# Tuning a nanobody against a TfoX N-terminal domain

The site on this TfoX N-terminal domain-containing protein, from the Terrabacteria group, poses a mixed chemical problem. Methionines and aromatic rings lie among arginines and a lysine, so a binder must cover a greasy surface while accommodating positive charge.

Target: MPVKPELREQVEAAIMSRGEVTPRNMMGTTAYMVRGRMFAFWVADGLVAKLSDRARQEFLDRKLGALFQGPQGRGFGEWTRLHLEKQDDLPAVLEGAKHAYEYVRGSAEGAPRSKAKRKGRRK

Starting nanobody: QVQLQESGGGLVQAGGSLRLSCAASGGTISTYSMAWFRQAPGKAREFAAGIDWSRGRTDYEDSVKGRFTISRDNAKNTMYLQMNSLKPEDTAVYYCAAGEFDDGQLLWLPQFYEYWGKGTQVTVSS

Predicted structure:
């Protein structure tokens, strides 16, 4: 079931109300970026969000999301699909989007800034 | 806008090797994740290999692991696919793709690739 525009608008409003969020259109979908990293994007029937291992397991255990499965049987690790068909789905999707934002924002802030910028590549 | 052109395809005996190139023009690929997809006759286009831009993380479809190696040369604005130990089931049109994203787990989702080459044929005879 495709996500209803009314529900999508509510999720997007909450996402965009957070600081440092940049939306990007990709092949007819929207992805949301924080500090240059993607934390969520739309698929036909829900929002796919990047969750920490702990949050992902909690969402799966509570049946609030499913593993995002790609083509050729490939699982997508931290990416979790949050179904959005009806109003009652909103609290879980909003919670997942908030977790994804904070998780990815924290990871980007804590990302190794000490990566060698000069690794001898100019030889 | 970025344009991608594959080269290096051809006919090769099983067990042989080929090296595909994907040359970019109209823009730099240094901040693009890139991938090779392949499409055998009558089948859907499928992920074969990918590489993200910021950390150079790679991923491979299971049937090509250990035989294929993806790499990039930012100075030449070119991505490569080294294909060793080729098998008849590797026969396909190979497409390179580029997308402005940075996640090693999303490399095999075609919807994140904005730019696509026209493809190069690889045929592996038994």

All structures and binding effects here are inferred by computation, not observed. Numbering is sequential along each chain, not by an antibody scheme. Swapped residues always belong to the binder, and their contact partners to the target. Each variant is built on and compared with the reference, the best design so far.

## p.Asp59Glu + p.Glu100Lys + p.Asp102Ile

In CDR2, Asp59 forms a salt bridge with target Arg74. In CDR3, Glu100 makes a backbone hydrogen bond with Arg24, while Asp102 has no stable partner.

This variant's affinity is estimated to be higher than the starting design's, making it the reference. Glu59 keeps the bridge, Lys100 grazes Arg24, Ile102 brushes Met38, and binder Phe101 now meets Met33. More nonpolar contact with the methionines may help, though no swap can be credited alone.

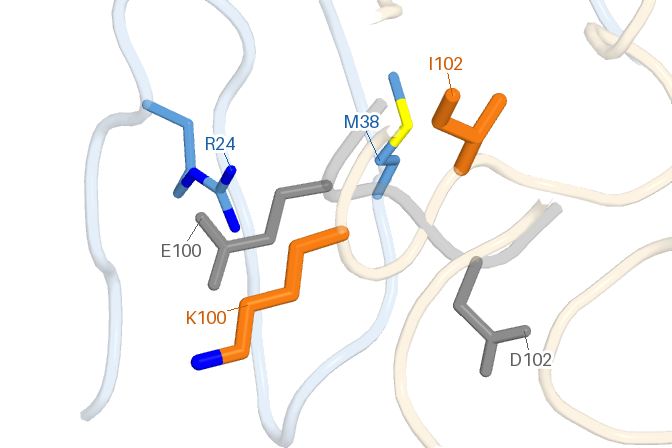
The p.Glu100Lys and p.Asp102Ile swaps near Arg24 and Met38, with old side chains gray, new ones orange and target residues blue. The close-ups each come from a single predicted structure, whose polar contacts are dashed; some don't hold up in repeat predictions, and the text doesn't count them.

## p.Asp103Met + p.Trp108Gln

Asp103 bridges to target Lys50 and both hydrogen-bonds to and rests against Trp79. Trp108 lies on Arg74 and Phe76.

Basically, the pair pushes predicted binding sharply downward, and the reference stays. No reliable pose emerges. Methionine cannot form the salt bridge, a plausible cause, but the tryptophan ring disappears too.

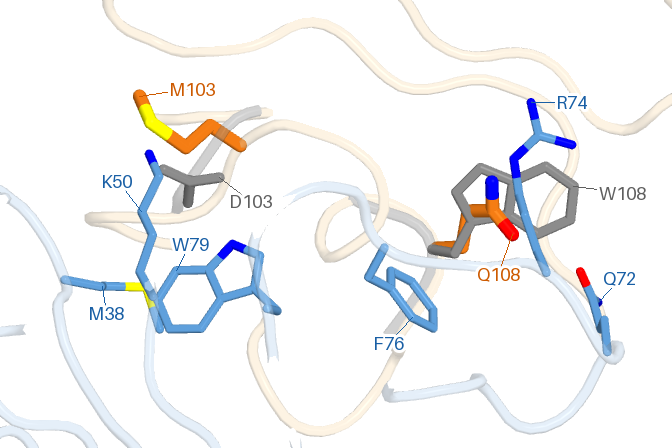
The p.Asp103Met and p.Trp108Gln swaps, overlaid on the reference pose near target Lys50, Arg74, Phe76 and Trp79.

## p.Arg55Gly + p.Trp108Arg

Arg55 in CDR2 touches target Lys119 and sits near the like-charged Arg37. Trp108 covers Arg74 and Phe76.

The modelled grip loosens, so neither swap is kept. Gly55 has no lasting contact, and Arg108 retains both partners but puts positive charge beside Arg74. Repulsion may explain why the pose shifts, breaking the bridge from binder Glu59 and parting binder Asp103 from Trp79.

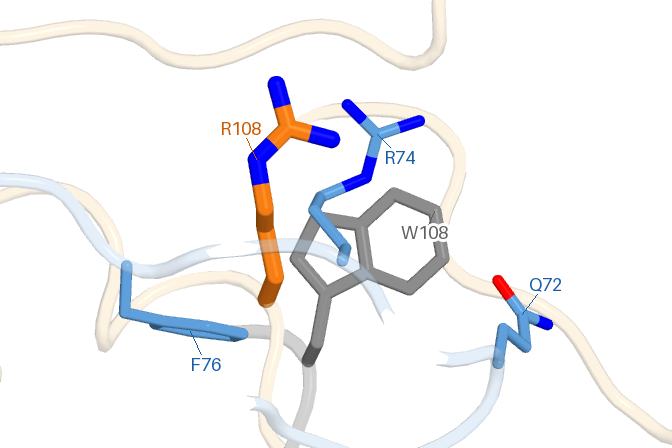
The p.Trp108Arg swap beside target Gln72, Arg74 and Phe76.

## p.Trp53Glu + p.Leu106Tyr

Trp53 only skims target Gly36, whereas Leu106 nestles among Met38, Phe41, Phe76 and Trp79.

The combination is predicted to be strongly unfavorable for binding and is dropped. The complex cannot be placed confidently. A larger, hydroxyl-bearing ring may not fit leucine's hydrophobic niche, although losing Trp53 could also matter.

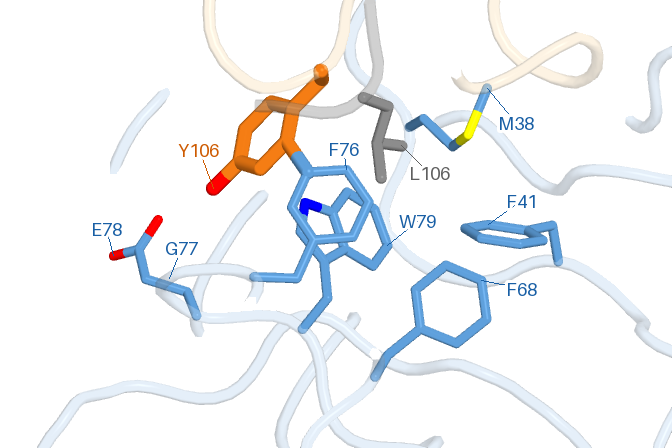
The p.Leu106Tyr swap among target Met38, Phe41, Phe76 and Trp79.

## p.Arg55Gly + p.Ile102Asp

Arg55 lies against target Lys119 and near Arg37; Ile102 lightly touches Met38.

When introduced into this binder, these swaps impair computed binding, leaving the reference unchanged. Gly55 again finds no partner, and Asp102 gains a salt bridge with Arg37. However, binder Phe101 leaves Met33, Gln105 stops stacking against Trp79, and Leu106 leaves Phe76. The new contacts apparently do not repay that lost packing.

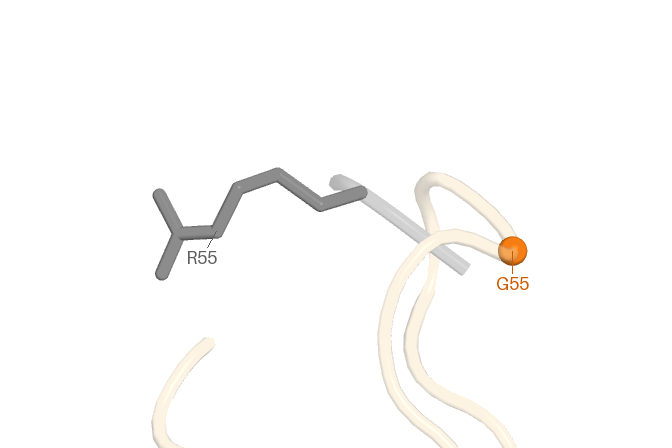
The p.Arg55Gly swap, with the earlier binder overlaid on the new pose and no target residue close enough to draw.

## p.Arg55Glu + p.Phe101Arg

Arg55 contacts target Lys119, with Arg37 nearby, and Phe101 rests on Met33.

Affinity is estimated to exceed that of the reference, which this variant replaces. Glu55 has no fixed partner but may suit the basic surroundings. Arg101 keeps Met33 and reaches Gly36, despite approaching target Arg113. Either swap could be responsible.

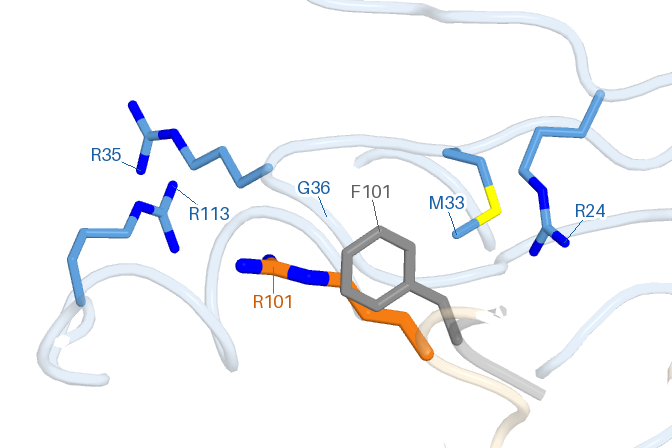
The p.Phe101Arg swap near target Met33, Gly36 and Arg113.

## p.Leu106Ala + p.Trp108Tyr

Leu106 sits against target Phe41, Phe76 and Trp79, and Trp108 against Arg74.

These swaps drive predicted binding steeply downward and are discarded. No trustworthy pose is found. Alanine probably underfills the niche that tyrosine may have crowded, though the change at 108 confounds this reading.

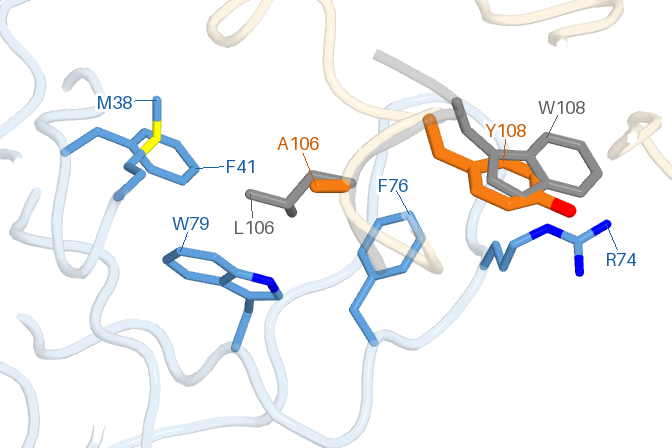
The p.Leu106Ala and p.Trp108Tyr swaps near target Phe41, Arg74, Phe76 and Trp79.

## p.Lys100Ile + p.Arg101Pro

Lys100 now makes a backbone hydrogen bond with target Arg24. Arg101 contacts Met33 and Gly36, close to Arg113.

The computed grip loosens greatly, and the reference holds. Ile100 packs against Arg24, Met26 and Met33 without that bond, while Pro101 scarcely reaches Met33 and Gly36. Binder Asp103 also loses Trp79, suggesting that these more restrictive residues distort CDR3.

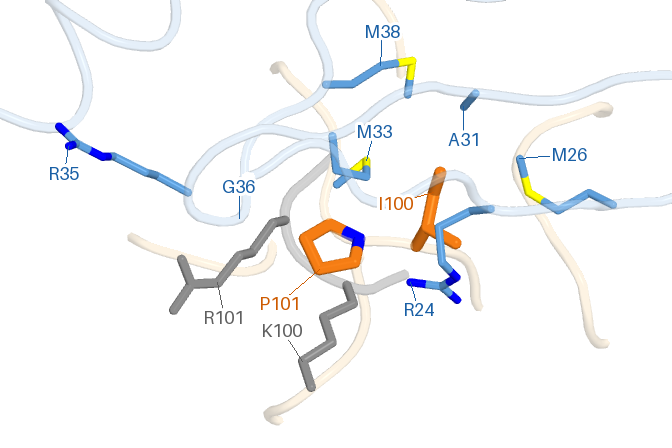
The p.Lys100Ile and p.Arg101Pro swaps near target Arg24, Met26, Met33 and Gly36.

## p.Ser54Glu + p.Trp108Gln

Ser54 in CDR2 just reaches target Arg37, and Trp108 leans on Arg74.

The pair is predicted to be favorable for binding and enters the reference. Glu54 forms a salt bridge with Arg37, a likely source of the gain, while Gln108 preserves the Arg74 contact. Since glutamine is tolerated here, its earlier loss alongside p.Asp103Met points more toward position 103.

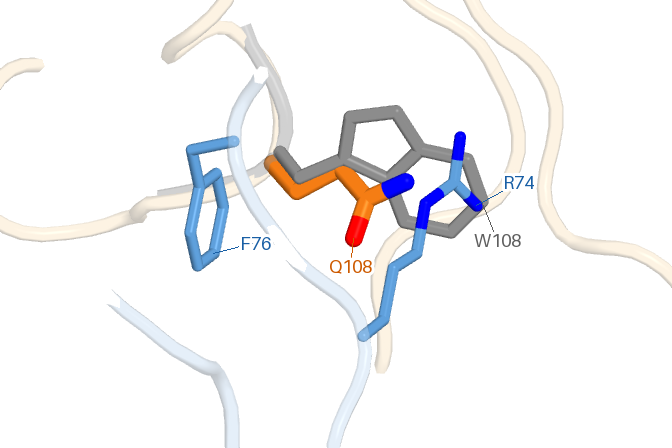
The p.Trp108Gln swap beside target Arg74 and Phe76.

## p.Gly99Lys + p.Asp103Pro

Gly99 grazes target Arg24. Asp103 lies against Lys50 and Trp79, with a salt bridge to one and a hydrogen bond to the other.

Together, these swaps severely impair modelled binding and are not retained. The pose is uncertain. Proline removes the carboxylate and constrains the loop, while lysine adds bulk and positive charge near Arg24; either could be costly.

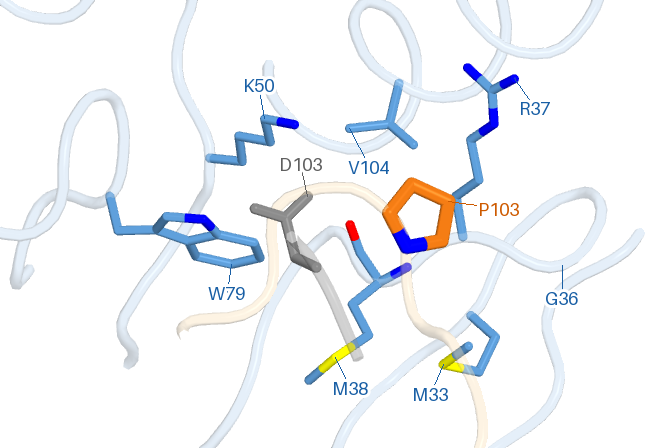
The p.Asp103Pro swap, overlaid on the reference pose near target Met38, Lys50 and Trp79.

## p.Arg101Lys + p.Ile102Tyr

Arg101 rests on target Gly36, and Ile102 brushes Met38.

Estimated affinity falls far below that of the reference, which stands. Tyr102 packs against Met26 and Met38, but Lys101 has no steady partner and binder Lys100 loses its bond with Arg24. Positive charge at 101 seems insufficient, or the bulky tyrosine displaces its neighbors.

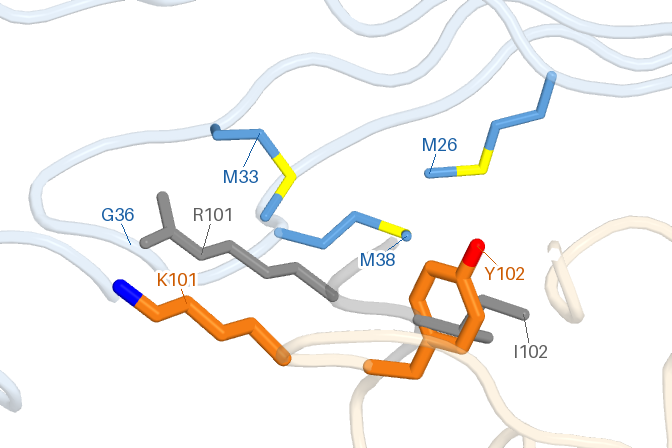
The p.Arg101Lys and p.Ile102Tyr swaps near target Met26, Met33, Gly36 and Met38.

## p.Arg101Phe + p.Gln108Leu

Arg101 touches target Gly36, and Gln108 touches Arg74.

This pair sends predicted binding far downward, so the reference is unchanged. Phe101 returns to Met33, and Leu108 meets both Arg74 and Phe76. These reasonable-looking contacts do not explain the drop.

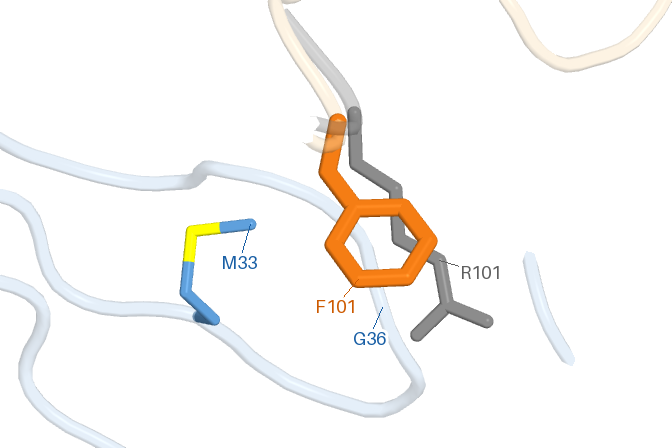
The p.Arg101Phe swap beside target Met33 and Gly36.

## p.Glu54Arg + p.Lys100Leu + p.Leu109Ala

Glu54 bridges to target Arg37, Lys100 has its backbone bond with Arg24, and Leu109 lies on Phe68 and Phe76.

The predicted grip weakens drastically, and all three swaps are set aside. No dependable pose results. Charge reversal facing Arg37 and reduced cover for the phenylalanines are both plausible causes, inseparable from the change at 100.

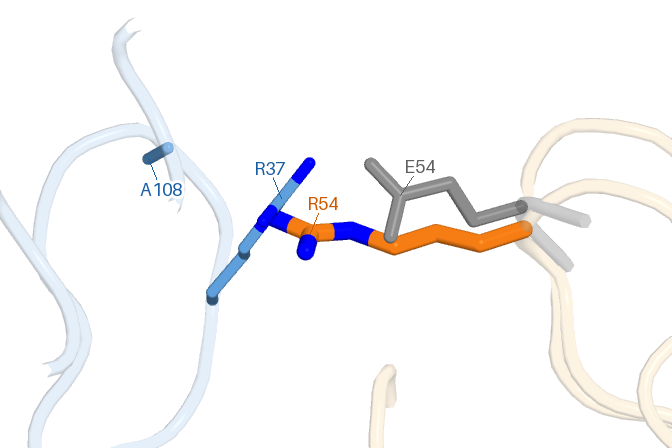
The p.Glu54Arg swap, overlaid on the reference pose near target Arg37 and Ala108.

## p.Arg101Val + p.Ile102Asp

Arg101 lies on target Gly36, with Ile102 at the edge of Met38.

The swaps are computed to be highly unfavorable for binding and are not adopted. Val101 holds no contact, while Asp102 meets Arg37 and hydrogen-bonds to the Met38 backbone. The pose shifts, and binder Gln105 loses Gly77, Glu78 and Trp79. As before, aspartate reaching toward Arg37 may pull CDR3 out of position.

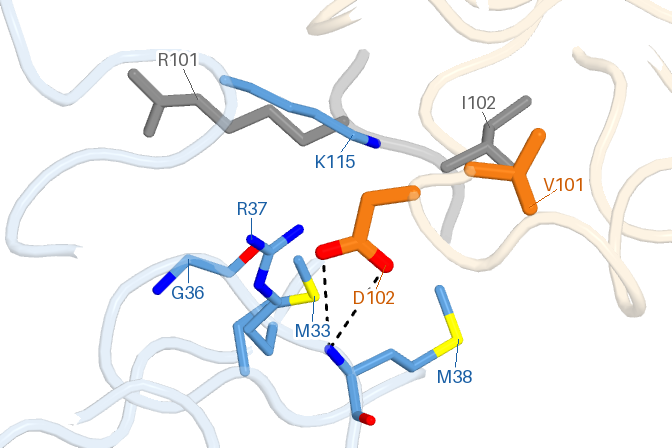
The p.Arg101Val and p.Ile102Asp swaps near target Gly36, Arg37 and Met38.

## p.Lys100Arg + p.Gln111Ile

Lys100 makes its backbone bond with target Arg24, and Gln111 rests against Met27.

In this binder, the two swaps greatly impair expected binding, and the reference remains. Without a credible pose, the cause is unclear: arginine may crowd Arg24, or branched isoleucine may disturb the loop.

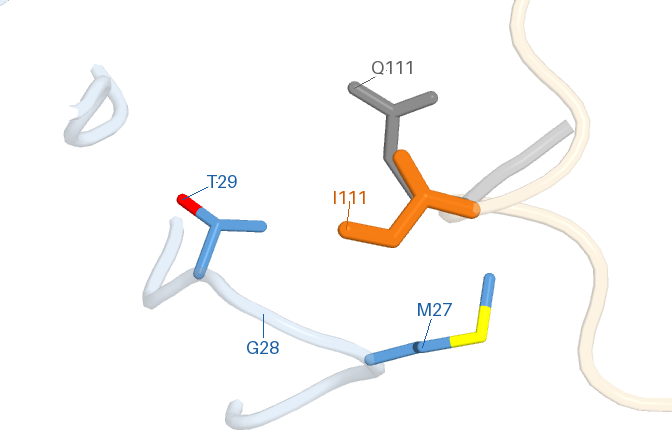
The p.Gln111Ile swap, overlaid on the reference pose near target Met27, Gly28 and Thr29.

## The resulting design

The best design carries p.Ser54Glu + p.Arg55Glu + p.Asp59Glu + p.Glu100Lys + p.Phe101Arg + p.Asp102Ile + p.Trp108Gln. It is predicted to bind far better than the start, with moderate confidence in its interface.

Final sequence: QVQLQESGGGLVQAGGSLRLSCAASGGTISTYSMAWFRQAPGKAREFAAGIDWEEGRTEYEDSVKGRFTISRDNAKNTMYLQMNSLKPEDTAVYYCAAGKRIDGQLLQLPQFYEYWGKGTQVTVSS

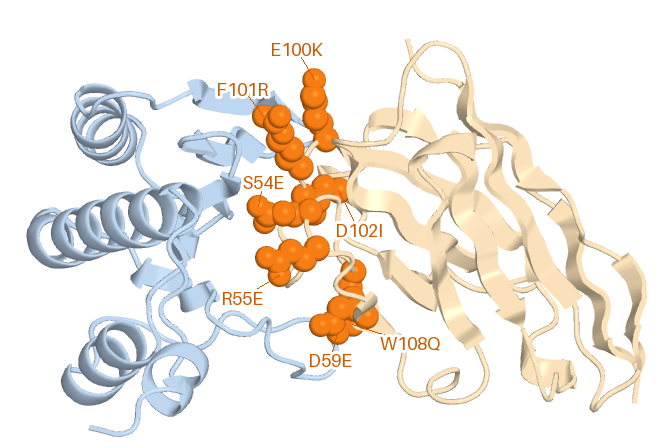
The whole final complex, with the target pale blue, the binder pale orange and side chains that differ from the start as orange spheres.

## What this target wants

The predictions favor a hydrophobic CDR3 core: binder Leu106 among target Met38, Phe41, Phe76 and Trp79, Leu109 on Phe68 and Phe76, and Phe112 on Met26, Met38 and Phe41. Binder Asp103 and Gln105 add polar contacts to Trp79.

Around this core, they favor acids facing the target's basic residues: Glu54 with Arg37, Glu59 with Arg74, Asp103 with Lys50, and Glu114 with Arg24. They also favor keeping binder Lys100, Arg101 and Ile102 together, while neutral glutamine suffices at 108.

They disfavor resizing Leu106, removing the acid at 103, placing arginine at 54 or 108, and gaining contacts that loosen CDR3 from Trp79. Because every swap is tested with others, these position-by-position preferences remain inferences.